# Mutating a nanobody against a bacterial cupin protein

The target is a bacterial cupin domain-containing protein, or possibly one domain of it.

Target sequence: MSTMTAKIEEIRRRWAAQGFSCELWVDPPGARWENFVHATDELVHVLEGEMEFEVEGVCHRLGPGDEILIPAGAVHSARNVGPTTARWLYGYKRS

Starting nanobody, numbered sequentially along the chain: QVQLQESGGGLVQAGGSLRLSCAASGSTSSIVVMGWYRQAPGKQRELVAHSATNGRTLYADSVKGRFTISRDNAKNTVYLQMNSLKPEDTAVYYCNAKLDSSYHYGEQYWGQGTQVTVSS

Structure prediction before any mutation:
Amino acid sequence: MSTMTAKIEEIRRRWAAQGFSCELWVDPPGARWENFVHATDELVHVLEGEMEFEVEGVCHRLGPGDEILIPAGAVHSARNVGPTTARWLYGYKRS
Amino acid sequence: QVQLQESGGGLVQAGGSLRLSCAASGSTSSIVVMGWYRQAPGKQRELVAHSATNGRTLYADSVKGRFTISRDNAKNTVYLQMNSLKPEDTAVYYCNAKLDSSYHYGEQYWGQGTQVTVSS
């Protein structure tokens, strides 16, 4: 099992204990996901690369190991702002 | 498909008030946020206010204390009460609805816009 796989599984277990799903997303340089919103809370954790998450107009620059909670109903955008591929986890609060 | 029907724009003197309405119809069950953006000539479109179904609201700094957004979730309708209007508020006001962005998929809809003109 790779070090990355082990790290993902550790985070997945921690998020599941808090009632969150956990999925991996991979973005090439320049990828953008603008003006998203969810009815539930969302957790985000960056594994590799540099991401910018704009939440209700406030920008958060996240690198490897950084994690944020995006509140339900908060409009947000996600952007790979680094020169390399970004890998990050997202999870939604289960009902 | 979501359709947005706007009303309430017009010409008003500075210091006056207007109330905008926007009713959503069609496949509305996934709407999470509704709100208002505006665009003045030669400027970029900017957020004015939005309201989520859970009661979360956000206002642009330029309108705080003067504008109030409210929402009737049963009617899928959002209202913008605009008080103490200034010439700087002159713009086309657009209703916007954002659907639940399940996983990696986001969807939003725009109204046709309604002109608000505030004369000095």

All structures here are computed, and each change in binding reflects how a prediction model scored the interface, not a measurement.

## Trial 1: L to F at position 58, Y to P at position 103

The binder's L58, in CDR2, lay against target E56, and its Y103, in CDR3, against target Y92. With both mutated, predicted affinity was about unchanged, so the parent sequence stayed. F58 still touched E56, P103 met target W88 and Y90, and binder H104 gained target W33. One set of aromatic contacts seems to have replaced another.

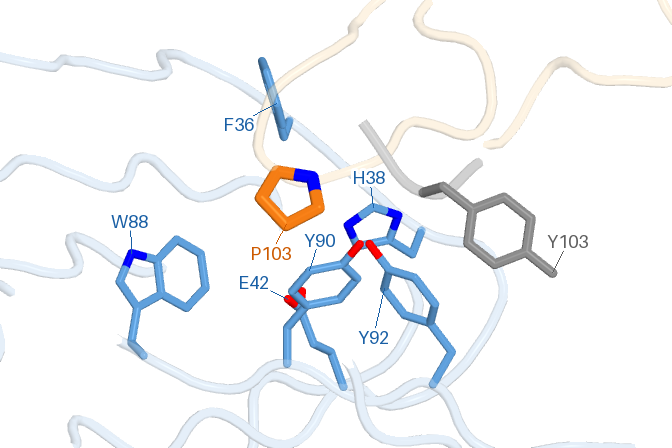
Y to P at position 103 near target W88, Y90 and Y92, with the old side chain gray, the new orange and the target blue. These views use one predicted model apiece and draw its polar contacts as dashes; the discussion ignores those that don't recur across predictions.

## Trial 2: R to N at position 56, H to W at position 104

Binder R56, in CDR2, formed a salt bridge with target E56 and rested against P71, G73 and A74. Binder H104 only grazed target W33 and F36. Predicted affinity fell sharply, and both mutations were dropped. The model could not place this variant reliably. Asparagine lacks arginine's charge and reach, a plausible cause, although the bulky tryptophan may have contributed.

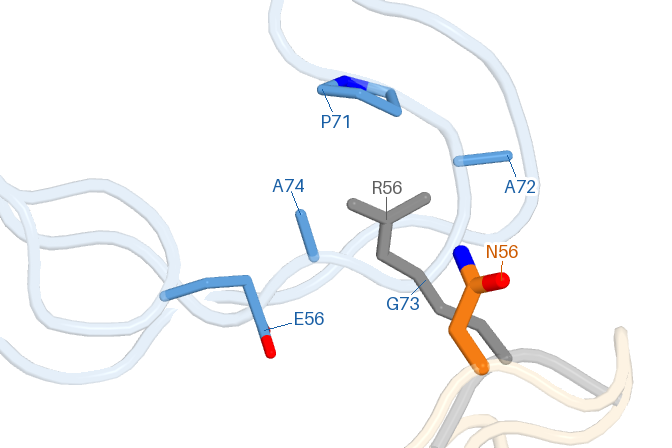
R to N at position 56, beside target E56, P71, G73 and A74.

## Trial 3: R to F at position 56, K to Y at position 98

Aromatic rings replaced two positive binder residues: R56, the partner of target E56, and K98, which touched target V75 from CDR3. The pair was computed to be strongly unfavorable and was discarded. No dependable pose emerged. Phenylalanine offers packing surface but cannot form a salt bridge, which may explain the loss; the tyrosine's share is unknown.

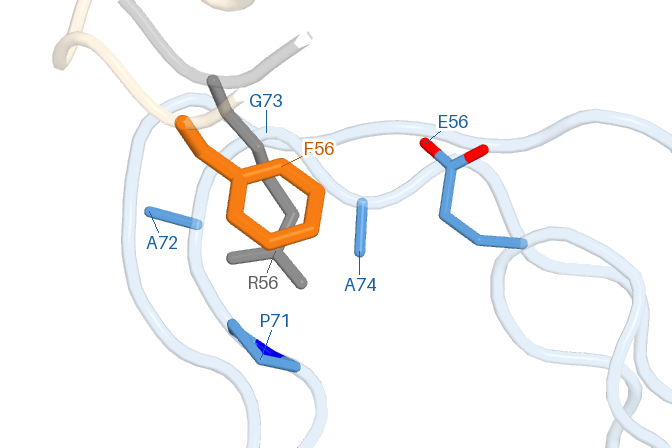
R to F at position 56, beside target E56, P71, G73 and A74.

## Trial 4: L to F at position 58, G to N at position 106

Binder L58 contacted target E56, while G106, in CDR3, barely reached target F36. The variant was about level by the score and was not kept. F58 maintained its contact. N106 lay against F36 and hydrogen-bonded to the target backbone at E34 and N35, and binder D100 gained a bond to the backbone of target A39. These added contacts leave the flat result unexplained.

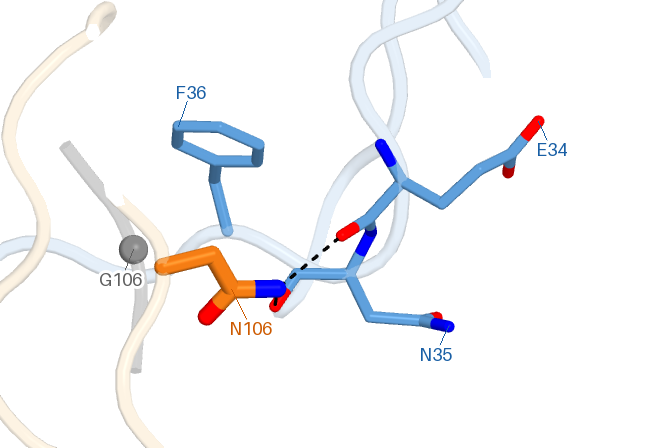
G to N at position 106, near target E34, N35 and F36.

## Trial 5: L to E at position 58, D to S at position 100

In the parent sequence, L58 sat against target E56 and D100, in CDR3, against target H38. Mutating them gave a far poorer predicted binder, which was set aside. Its pose was uncertain. A glutamate beside target E56 could be repelled, and serine may be a weak substitute for aspartate near H38.

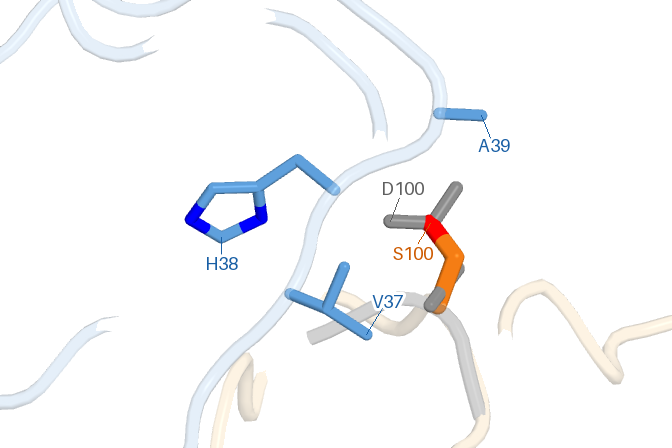
D to S at position 100, overlaid on the parent pose near target V37, H38 and A39.

## Trial 6: D to I at position 100, Y to D at position 103

These mutations removed the binder's acid beside target H38 and introduced one where Y103 had touched target Y92. Predicted affinity decreased greatly, and the parent sequence remained. With no trustworthy pose, the reasons are conjecture: isoleucine cannot make side-chain hydrogen bonds, and aspartate is costly to bury among aromatic rings.

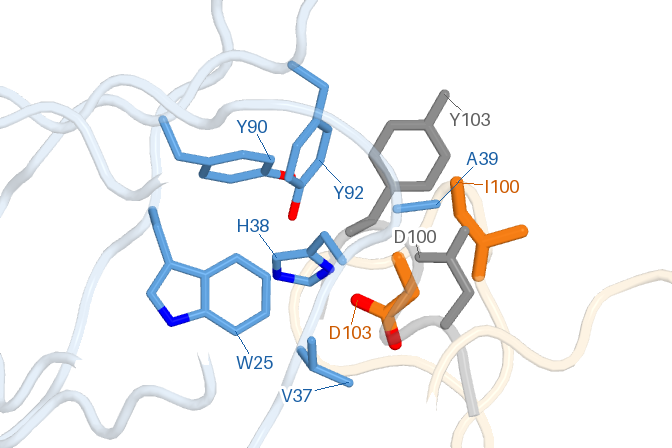
D to I at position 100 and Y to D at position 103, near target H38, Y90 and Y92.

## Trial 7: R to N at position 56, Y to M at position 103

Asparagine again replaced the binder arginine paired with target E56, while methionine replaced the tyrosine against target Y92. Far inferior by the score, the variant was dropped. It too lacked a reliable pose. Three large losses now shared the removal of R56, with a different second mutation each time, which points toward the arginine.

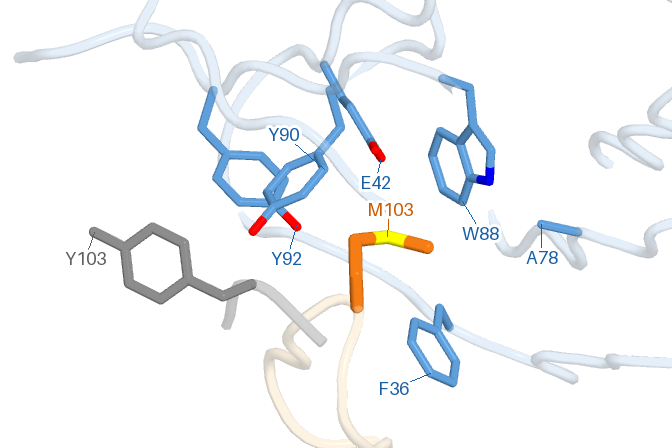
Y to M at position 103, overlaid on the parent pose near target W88, Y90 and Y92.

## Trial 8: H to I at position 104, Y to R at position 105

Both CDR3 residues were peripheral: H104 brushed target W33 and F36, and Y105 only F36. Predicted affinity held roughly steady, so neither mutation was adopted. The new side chains made no lasting target contact, though binder D100 bonded to the backbone of target A39. The old rings apparently contributed little in this parent sequence.

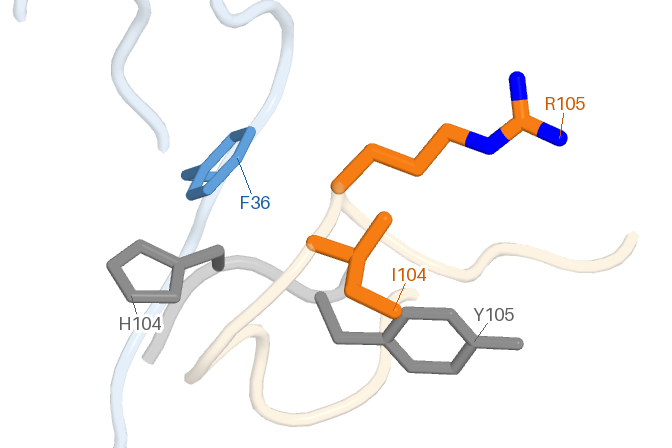
H to I at position 104 and Y to R at position 105, near target F36.

## Trial 9: S to G at position 102, Y to P at position 103

Binder S102 had no consistent target contact, and its neighbor Y103 touched target Y92. Predicted affinity rose, and the variant became the parent sequence. G102 lightly touched target F36, H38 and Y92, while P103 rested on Y90. The same proline had brought no gain in trial 1, so the pairing may matter: flexible glycine beside rigid proline could help CDR3 turn against this aromatic surface.

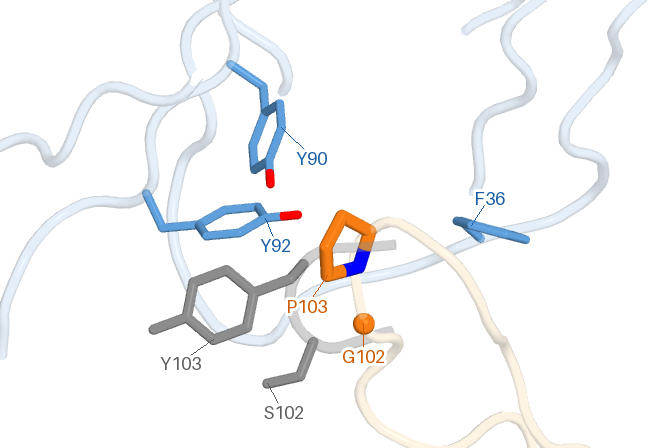
S to G at position 102 and Y to P at position 103, near target F36, Y90 and Y92.

## Trial 10: R to K at position 56, S to A at position 101

Binder R56 held the salt bridge to target E56. Binder S101 lay against target F36 and hydrogen-bonded to V37 through both its backbone and its side chain. These conservative mutations were computed to be highly unfavorable and were not retained. The model found no convincing pose. Lysine keeps the charge but lacks arginine's flat, multiply bonding tip, and alanine loses the hydroxyl; either could be responsible.

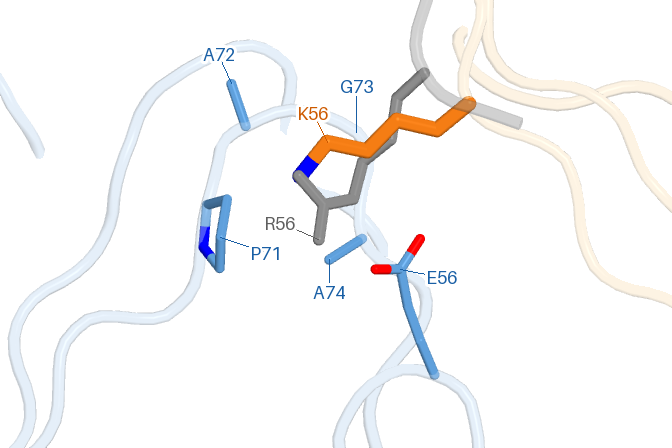
R to K at position 56, beside target E56, P71, G73 and A74.

## Trial 11: H to Y at position 50, G to N at position 106

Binder H50, in CDR2, touched only target V75, and G106 skimmed target F36. The result was a better predicted binder, and both mutations were carried forward. Y50 lay against target E56 and V75, hydrogen-bonding to E56 and the V75 backbone. N106 contacted F36 and bonded to the backbone of target V37, while binder V32 lost a contact with target H38. Since N106 brought no gain in trial 4, tyrosine's longer reach is the likelier explanation, though it was not tested alone.

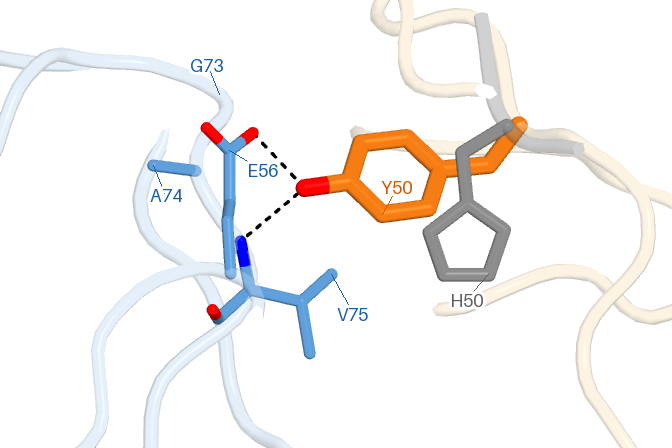
H to Y at position 50, beside target E56 and V75.

## Trial 12: L to M at position 99, H to A at position 104

Binder L99, in CDR3, had no stable target contact, whereas H104 by now lay against target W25, W33, F36, W88 and Y90. Predicted affinity increased, making this the new parent sequence. M99 just reached target V37, and A104 touched only W25. The contacts do not explain the gain, although a smaller residue might let the loop settle with less strain.

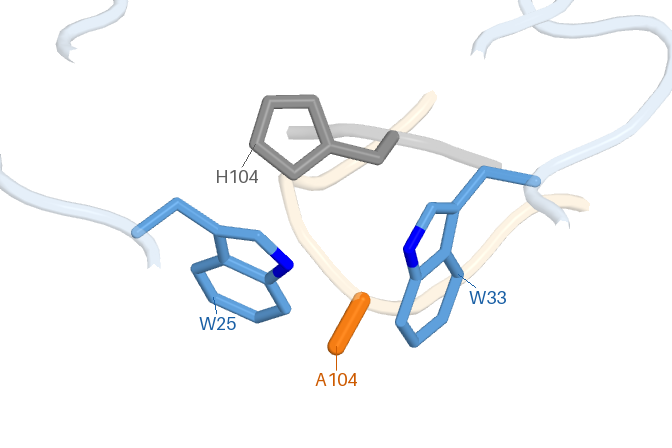
H to A at position 104, near target W25 and W33.

## Trial 13: R to G at position 56, N to S at position 106

Binder R56 still paired with target E56, and N106 now bonded to the target backbone at E34 and N35 while touching F36. Predicted affinity fell steeply, and the variant was discarded. G56 made no steady contact, S106 kept only F36, and binder Y50 no longer packed against target E56. Losing polar anchors in two loops probably accounts for the drop.

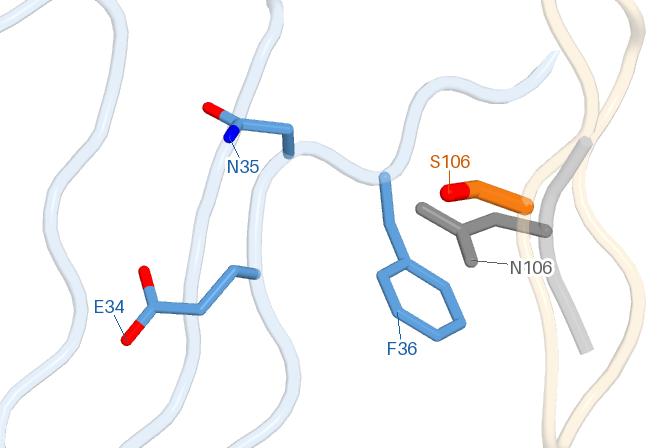
N to S at position 106, near target E34, N35 and F36.

## Trial 14: Y to H at position 50, G to Y at position 102

Binder Y50 bonded to target E56 and the V75 backbone, while G102 grazed target F36, H38 and Y92. This variant was much inferior by the score and was not kept. H50 only touched V75, Y102 added no firm contact, and binder A104 lost target W25. The result fits a role for Y50's hydrogen bonds, but replacing glycine may also have disturbed CDR3.

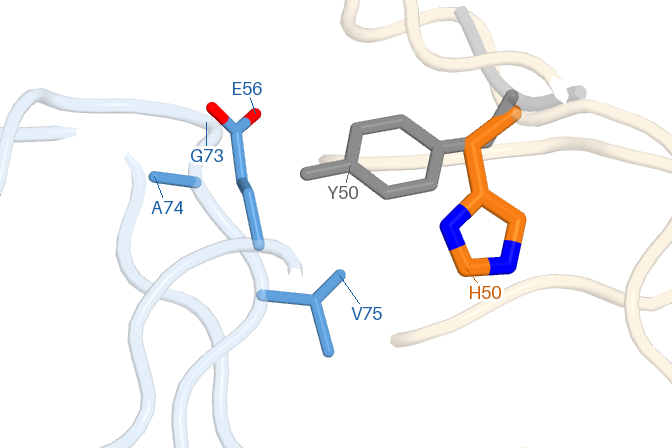
Y to H at position 50, beside target E56 and V75.

## Trial 15: V to L at position 33, N to T at position 54

The binder's V33, in CDR1, nestled against target V37, G73 and V75, and its N54, in CDR2, bonded to the backbone of target A72. The mutations gave a much poorer predicted binder and were dropped. T54 kept the bond and packed on A72, but L33 barely met valine's former partners. New contacts from binder K98 to target V37 and binder A104 to target W33 did not compensate. Leucine's shape may fit this patch poorly.

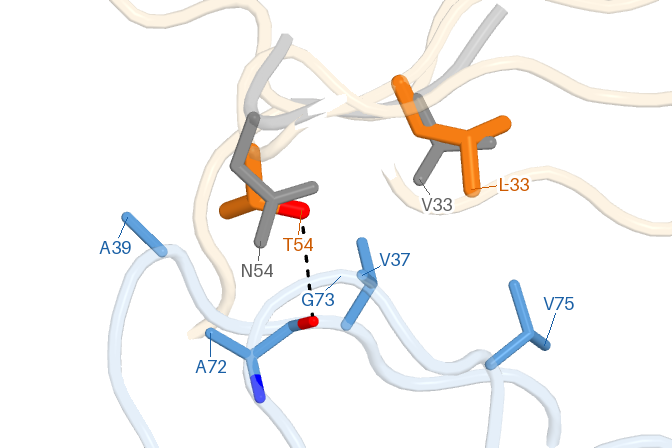
V to L at position 33 and N to T at position 54, near target V37, A72, G73 and V75.

## Trial 16: K to M at position 98, P to I at position 103

Binder K98 touched target V75, and P103 rested on target W25 and Y90. Predicted affinity decreased, so the parent sequence stood. Both replacements kept those partners, although binder V33 lost target G73. With contacts so similar, the cause is unclear; lysine's charge or proline's rigidity may have mattered.

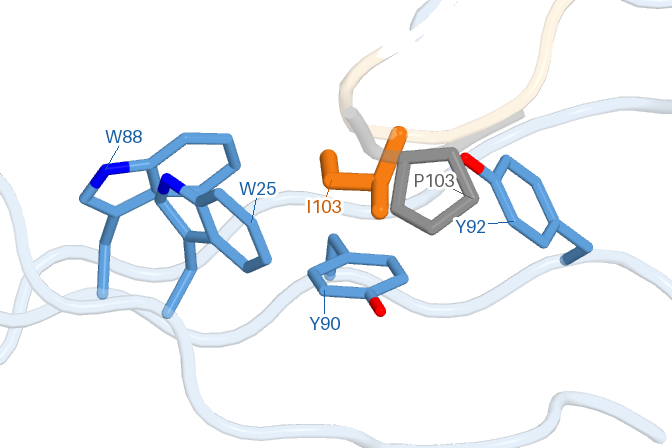
P to I at position 103, near target W25 and Y90.

## Trial 17: V to A at position 32, A to H at position 104

Binder V32, in CDR1, spanned target V37 and A39, while A104 touched target W25. The combination was computed to be unfavorable and was left behind. A32 reached only V37 and H104 had no steady partner, though binder D100 gained target H38. Reduced nonpolar packing at both sites is a reasonable explanation.

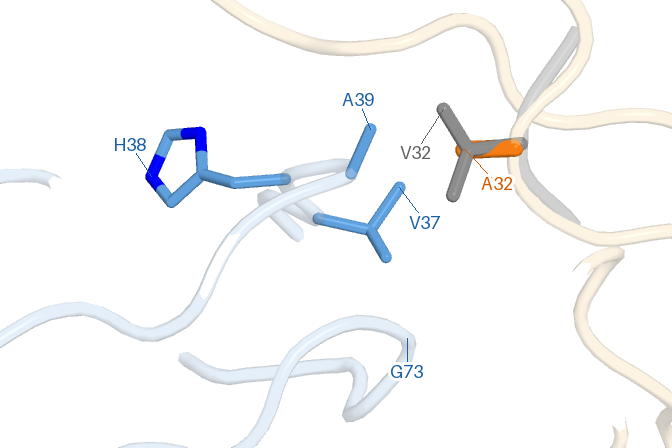
V to A at position 32, near target V37 and A39.

## Trial 18: K to L at position 98, E to I at position 107

Nonpolar residues replaced two charged ones in CDR3: K98, against target V75, and E107, which had no regular target contact. Predicted affinity fell, and neither was retained. L98 touched target V37 as well as V75, I107 made no steady contact, and binder V33 again lost target G73. That loss also accompanied methionine at 98, hinting that these substitutions shift the neighboring packing.

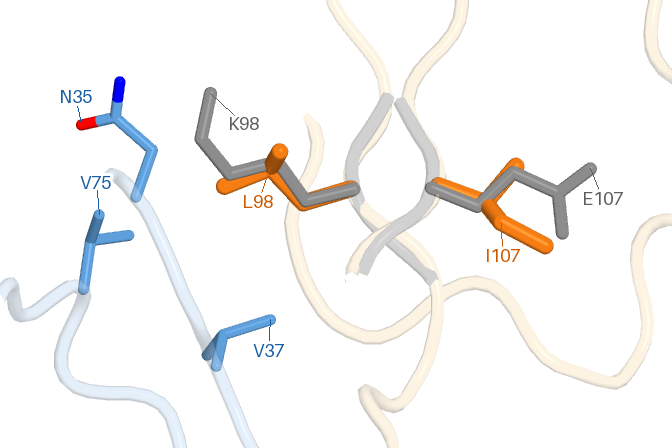
K to L at position 98 and E to I at position 107, near target N35, V37 and V75.

## Trial 19: N to L at position 54, P to W at position 103

Binder N54 bonded to the backbone of target A72, and P103 lay on target W25 and Y90. Predicted affinity decreased sharply, leaving the parent sequence in place. L54 only brushed A72, and W103 barely met target F36 and Y90. Binder V33 lost target G73, while binder D100 gained target H38. Leucine cannot make asparagine's hydrogen bond, and tryptophan may be too large to sit where proline did.

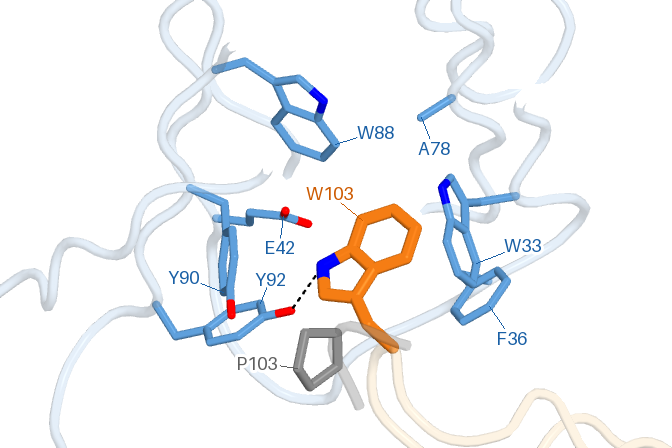
P to W at position 103, near target F36, W88, Y90 and Y92.

## The final design

The best design came from trial 12 and combined Y50, M99, G102, P103, A104 and N106. It was a far better predicted binder than the start, with a confidently modelled interface.

Final sequence: QVQLQESGGGLVQAGGSLRLSCAASGSTSSIVVMGWYRQAPGKQRELVAYSATNGRTLYADSVKGRFTISRDNAKNTVYLQMNSLKPEDTAVYYCNAKMDSGPAYNEQYWGQGTQVTVSS

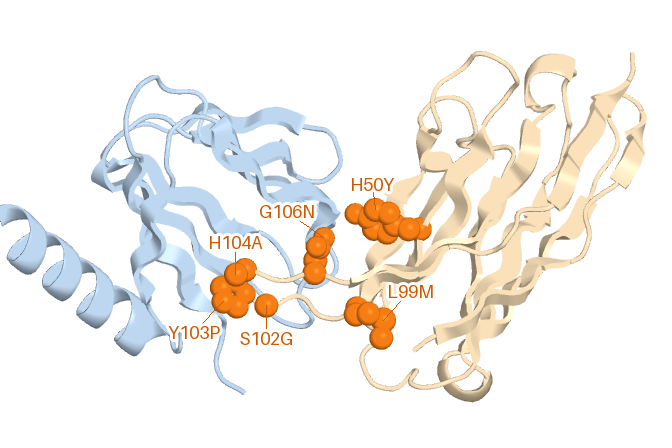
The final complex, with the target pale blue, the binder pale orange and side chains that differ from the start as orange spheres.

## What this target wants from a binder

Because mutations came in pairs, these preferences are inferences. Around target E56 and the P71 to V75 loop, the predictions favor arginine at binder position 56 for its salt bridge, tyrosine at 50 for hydrogen bonds and packing, and asparagine at 54 for the A72 backbone. Every variant lacking R56 scored far lower, even with lysine.

Along target E34 to A39, they favor polar binder residues that bond to backbone: D100, S101 and N106. Compact valines at binder positions 32 and 33 cover the nonpolar patch around target V37, with K98 beside target V75. Near the target's aromatic W25 and Y90, they favor a small glycine, proline, alanine segment at binder positions 102 to 104.

The predictions argue against enlarging that segment, placing an acid at binder position 58 beside target E56, or trading K98 and the polar anchors for hydrophobic side chains.